# Changing a minibinder against an Agenet domain-containing protein

The target is an Agenet domain-containing protein from Ranunculales.

Target sequence: MDFKRGDRVEISSKEEGFVGSYYSATILAKLAPTNELWVEYETLCQEEDEKKLLREIVDVKNVRPFPPEVKLSEYSLLDKVDAYDNDGWWVGRISAVLDDSMYYVYFESCRDEIAYPADKLRIHQEFDKGKWSVTNHKWS

Starting binder: MKKALSEEEFKELIKAAFSIFKKDGVSLKEFKKIMKKHIKKYPKENQKEYNELLDEFIEYANQ

In silico complex, binder last:
Amino acid sequence: MDFKRGDRVEISSKEEGFVGSYYSATILAKLAPTNELWVEYETLCQEEDEKKLLREIVDVKNVRPFPPEVKLSEYSLLDKVDAYDNDGWWVGRISAVLDDSMYYVYFESCRDEIAYPADKLRIHQEFDKGKWSVTNHKWS
Amino acid sequence: MKKALSEEEFKELIKAAFSIFKKDGVSLKEFKKIMKKHIKKYPKENQKEYNELLDEFIEYANQ
């Protein structure tokens, strides 16, 4: 993956409790000796200074480009989606369609179900070998 | 989780990171904090040496 300064990216977490989340960030530099990336998060702040954005060295394997926008007028039951919450996008599935463009989303990792408006959701996409795909087709 | 680096590889990481961080206006204090957090991602048996190398570099860079 060939990232450059200024690229908008998402950082995946492998930490316990954060699996299934992506946090938006900007590439600042590549650290050539270790093939790691210096990034600045868009919304996460430093613990000691909430006025400063968090900066971190991350492994390139945990980085993907920011996904392309996919405009949907509505979501369907069992669609795999990301819900924006707590400064991150969290992977789940539509578990109920509600009135007024509201949806329940089920999160398998924490076995929780939370309601979100459509503007806090996006269709989940996978990035593999330089290509984006939607993992669940509406063939069901 | 991260695989161990040789002493020389880690020294090169420190130097490369410092050069870039300085250009972005990162203070020496903030640089130290970022690197110490990053060291925690390496095997525990290596962390003492990496922290010693970092501390030595910080002392040199502060002069």

All structures and binding effects described here come from computation rather than measurement.

## The binder's first two helices

The first variant, L13→Q/K33→R/K41→Y, heavily underperformed the starting design in silico. Binder L13 had rested against target L31 and T34, while K33 and K41 had formed salt bridges with target E48 and E56. The variant had no reliable pose, so its new contacts are unknown.

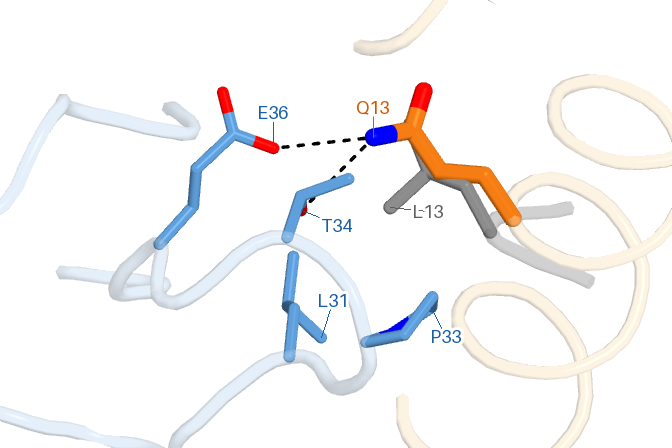
L13→Q beside target L31, P33, T34 and E36, with the old side chain gray, the new one orange and target residues blue. In every panel, a dashed line is a polar contact in that particular model; the text counts only contacts that most of the models share.

With K2→V/E12→W/L13→F, the modelled interface deteriorated sharply. Valine could not keep binder K2's salt bridges to target E36 and D59, and the aromatics added bulk near target P33 and T34. No convincing pose emerged to single out a cause.

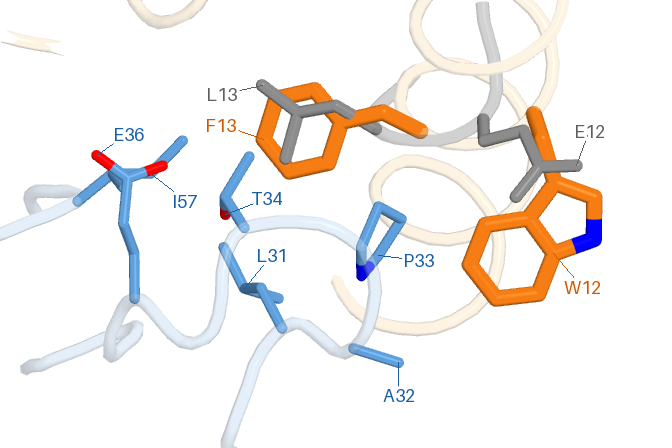
L13→F and E12→W beside target residues L31 through T34.

E12→Q/F21→Y/E30→A also underperformed by a wide margin in silico. Originally, binder E12 touched target P33, F21 lay against target W38 and I57, and E30 hydrogen-bonded to target Q46. Tyrosine's hydroxyl may have suited that nonpolar patch poorly, but the variant could not be placed with confidence.

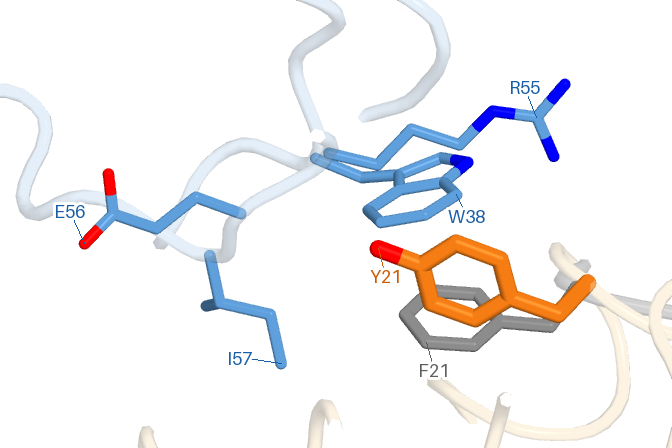
F21→Y, laid onto the earlier pose, near target W38 and I57.

The modelled interface deteriorated with E12→K/E30→I/H38→Q, though less severely. Besides reversing a charge and removing the group that bonded to target Q46, this replaced binder H38, which had hydrogen-bonded to target E36 and leaned on I57. Again the pose was uncertain.

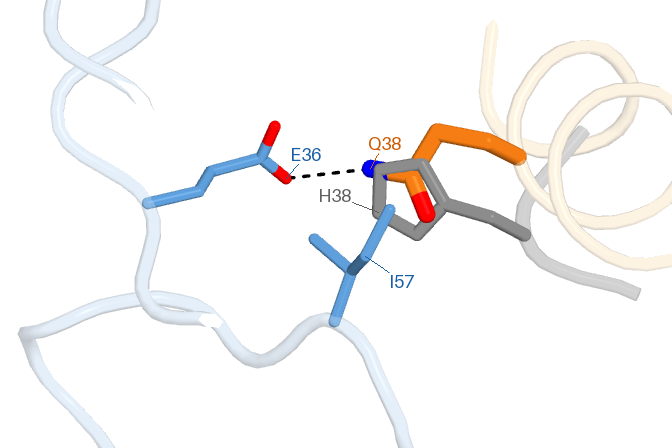
H38→Q near target E36 and I57.

## Around target R5 and W38

D24→M/V26→Y/K33→H brought a large deterioration in the modelled interface and left no dependable pose. Binder D24 and K33 had paired with target R5 and E48, and loop residue V26 had nestled against target W38. Lost charges or crowding by tyrosine could be responsible.

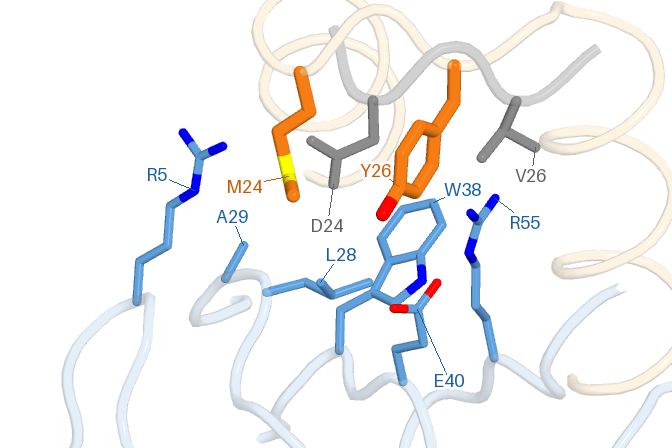
D24→M and V26→Y near target R5, L28 and W38.

L13→I/D24→T/H38→S likewise underperformed badly in silico, with its placement unresolved. Threonine lacks the charge to pair with target R5, and serine offers little surface to target I57. The starting sequence remained the best design so far.

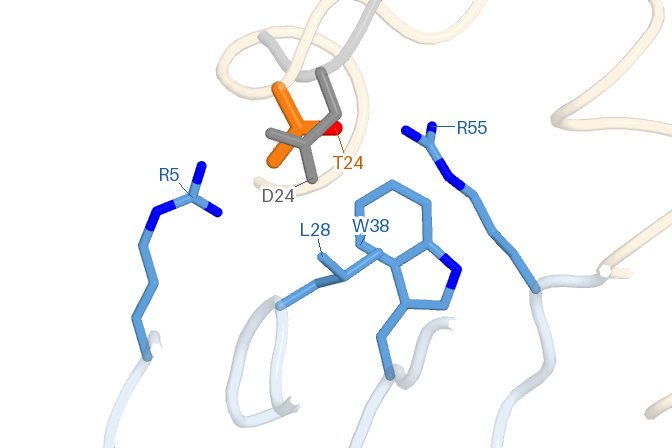
D24→T near target R5, W38 and R55.

## The target's 31–34 segment and neighboring acids

L13→F alone outperformed the start in silico and became the best design so far. The ring kept leucine's contacts with target L31 and T34 and also reached P33 and I57, which plausibly helped here. Binder D24 gained a backbone hydrogen bond to target R55. The second variant had contained this same change, so a poor combination need not condemn each member.

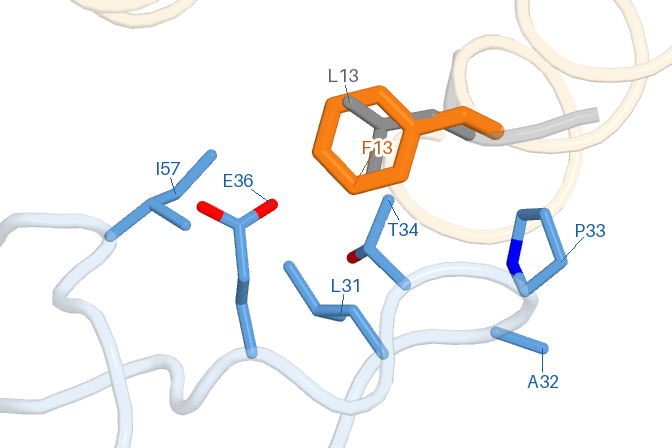
L13→F among target L31, P33, T34 and I57.

Adding H38→R made the modelled interface deteriorate, and it was not kept. Arginine traded histidine's hydrogen bond for salt bridges to target E36 and D59, touched I57 and V58, and bonded to the I57 backbone. Binder K41 lost its own bond to that backbone, but the contacts do not clearly explain the decline.

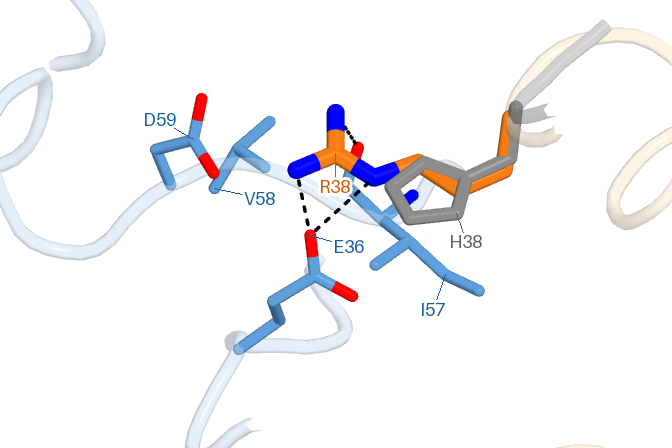
H38→R beside target E36, I57, V58 and D59.

A16→S/F21→L/H38→R outperformed the L13→F design in silico, and all three changes were carried forward. Serine's hydroxyl bonded to the backbone of target A32, which alanine had only grazed. Leucine stayed on target W38 but let go of I57, and arginine made the same contacts as before. Since H38→R alone had been unfavorable, the gain presumably depended on one or both companions.

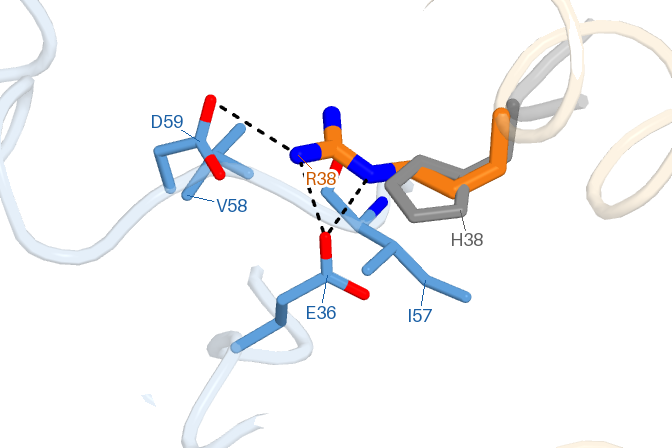
H38→R within the triple change, beside target E36, I57 and D59.

## Charged and polar contacts

Against this new best design so far, D24→E/K33→H/M35→V underperformed greatly in silico. The longer glutamate still paired with target R5, but lost aspartate's hydrogen bond to target W38 and the backbone bond to R55. Binder positions 33 and 35 had made little contact, suggesting that aspartate's shorter reach mattered, although it was not tested separately.

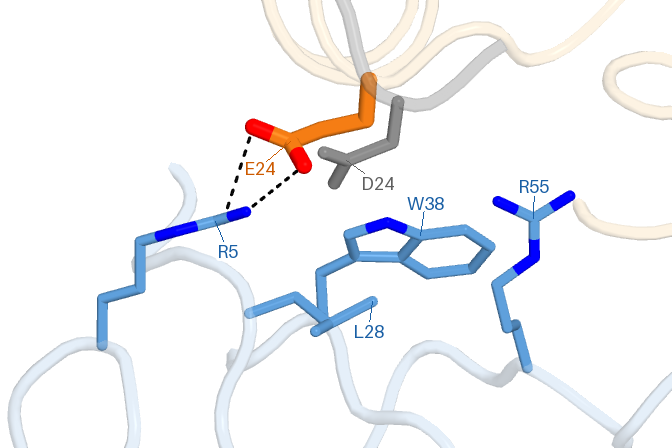
D24→E near target R5, W38 and R55.

The modelled interface also deteriorated with K2→N/S16→G/R38→M. Asparagine kept only a hydrogen bond to target E36, glycine lost the bond to target A32, and methionine lay against target E36 and I57 without arginine's charge. Binder K41 gained a salt bridge to target E56, apparently too little compensation.

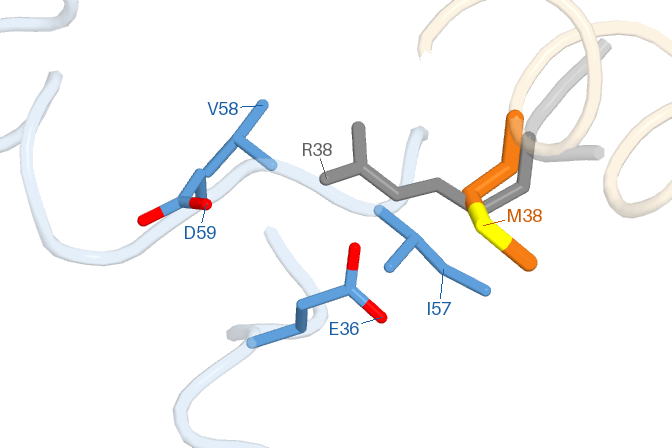
R38→M beside target E36, I57 and D59.

S16→W/R38→H/Y42→K underperformed in silico as well. Tryptophan merely brushed target K30 through A32, where serine had made a hydrogen bond. Histidine bonded to target E36 but gave up arginine's salt bridges. Although the new lysine paired with target E36, binder K2 lost that pairing, so the added charge may simply have displaced another.

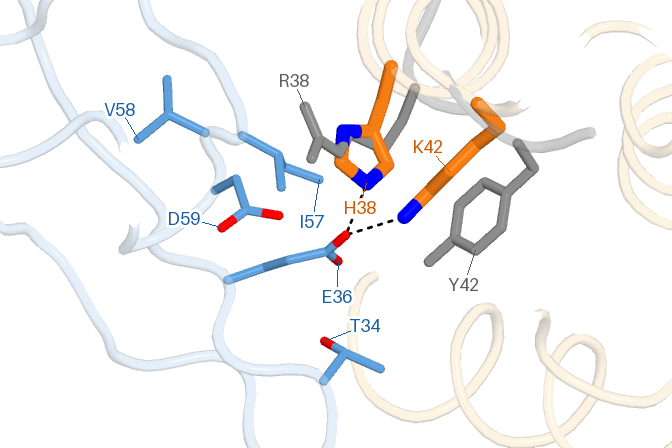
R38→H and Y42→K around target E36 and D59.

## Nonpolar contacts along the target's strands

I20→M/L21→H/K37→L made the modelled interface much worse, with no trustworthy pose. Binder I20 and L21 had covered target L31 and W38, and K37 had paired with target E56. A more polar side chain at a greasy contact and a greasy one facing an acid are both plausible liabilities.

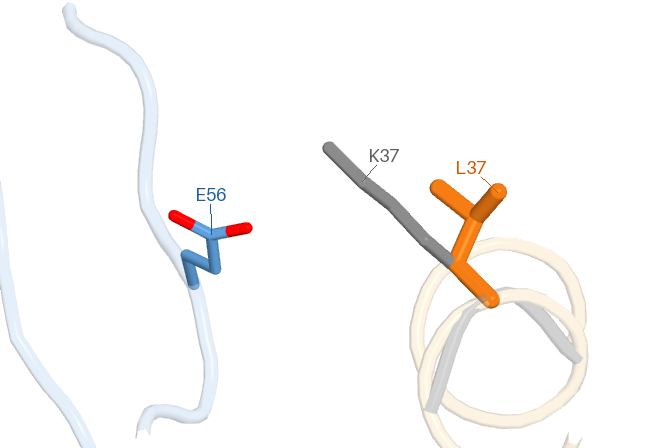
K37→L, laid onto the earlier pose, near target E56.

L5→M/I20→L/M35→Q underperformed by a large margin in silico. Yet the three positions kept their partners: target T34, L31 and, faintly, I57. Binder K2 and E12 lost some packing, but the contacts hardly account for so large a drop.

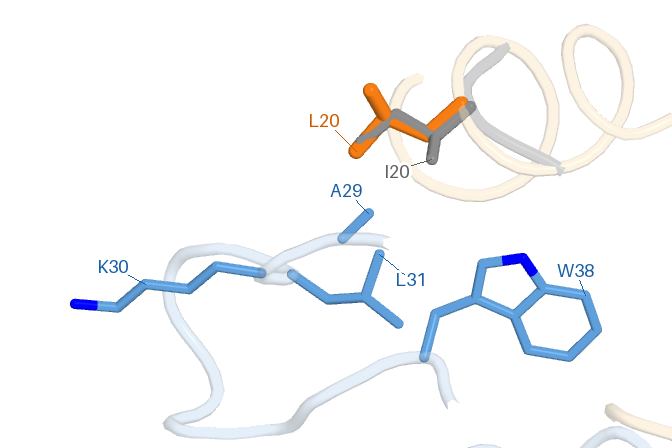
I20→L near target A29, L31 and W38.

F13→D left the modelled interface about as good as before and was not adopted. That is surprising, because aspartate abandoned the ring's contacts with target L31, P33 and T34 and sat near the like-charged E36. Gains elsewhere may have compensated: binder L21 reached target I57, E30 bonded to target Q46, and K37 settled against target E56.

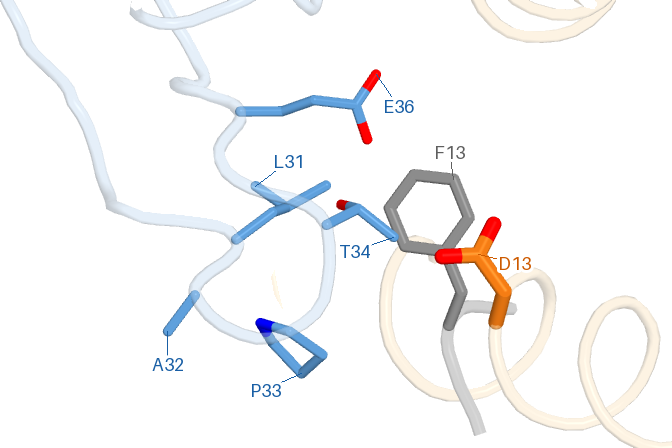
F13→D near target L31, P33, T34 and E36.

## The binder's N-terminal region and helices

K2→I/L21→Y/R38→K performed about level with the best design so far in silico and was not kept. It bound in a different predicted pose. Isoleucine met target A96, L98 and Y104, tyrosine met target Y106, and lysine paired with target E113 and bonded to the S95 backbone. The tie therefore says little about how these side chains suit the original site.

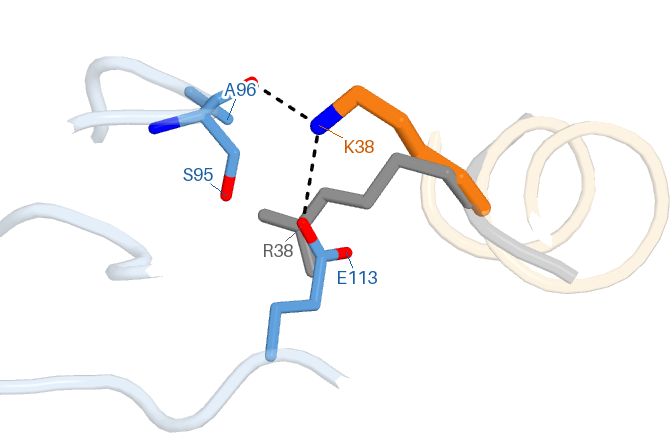
R38→K near target S95, A96 and E113, with the old binder laid onto the new pose.

With K2→N/F10→K/E12→A, the modelled interface improved, and all three changes were carried forward. None of the new side chains held a steady target contact. Binder K2's salt bridges and E12's contact with target P33 disappeared, as did the hydrogen bonds from S16 and R38 to the target backbone. Meanwhile binder L5 shifted from target T34 to P33, R38 packed against target D59, and Y42 against target E36. A subtle reseating may have helped, but no single change can be credited.

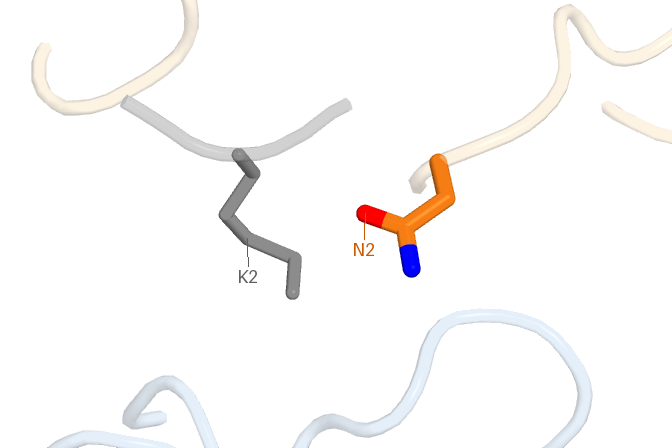
K2→N, with the old binder laid onto the new pose and no target residue close enough to draw.

I58→V made no appreciable difference in silico and was not retained. Neither side chain at this binder helix 3 position steadily touched the target.

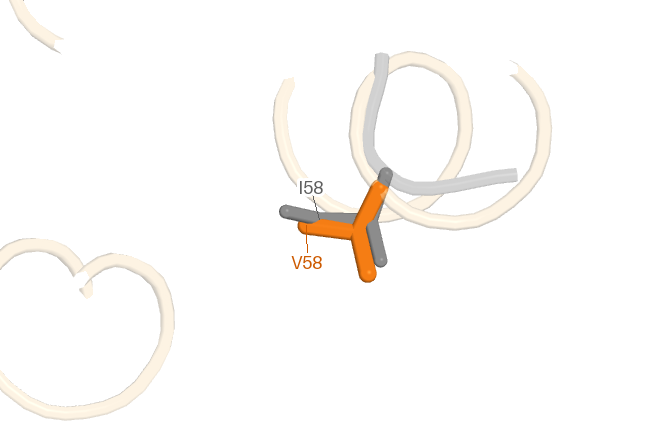
I58→V, with no target residue close enough to draw.

## What this target wants from a binder

The best design overall carried K2→N/F10→K/E12→A/L13→F/A16→S/F21→L/H38→R. It far outperformed the start in silico, and its interface was predicted with confidence.

Final binder: MNKALSEEEKKAFIKSAFSILKKDGVSLKEFKKIMKKRIKKYPKENQKEYNELLDEFIEYANQ

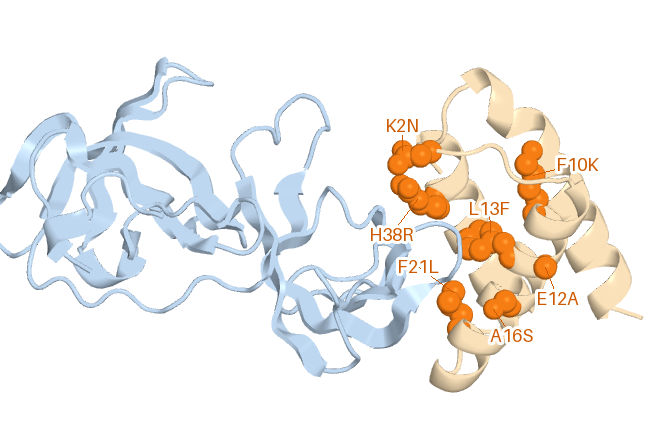
The final complex, with the target pale blue, the binder pale orange and side chains that differ from the start as orange spheres.

The predictions favor nonpolar coverage of the target's strands and adjoining loop. Binder L5 and F13 covered target P33, with F13 also on T34, and I20 covered target L31. Binder L21, V26 and I34 gathered around target W38, with I34 also on I57. Phenylalanine beat leucine at position 13, though the later tie with aspartate shows that the ring was not indispensable.

Around that patch, the predictions favor complementary charges. Binder D24 paired with target R5 and hydrogen-bonded to W38 and R55, and every variant replacing it fared much worse, always alongside other changes. Binder K33, K37 and K41 met target E48, E56 and E15. Binder R38 bridged target E36 and D59, with Y42 also bonding to E36, but arginine was favored only in combination. Binder K2's salt bridges were dispensable.

The modelled results argue against altering the short acid at binder position 24, or disturbing nonpolar contacts and charge pairs together. They also argue against judging a change by its contacts alone: H38→R added salt bridges and underperformed, while K2→N/F10→K/E12→A gave some up and improved the modelled interface.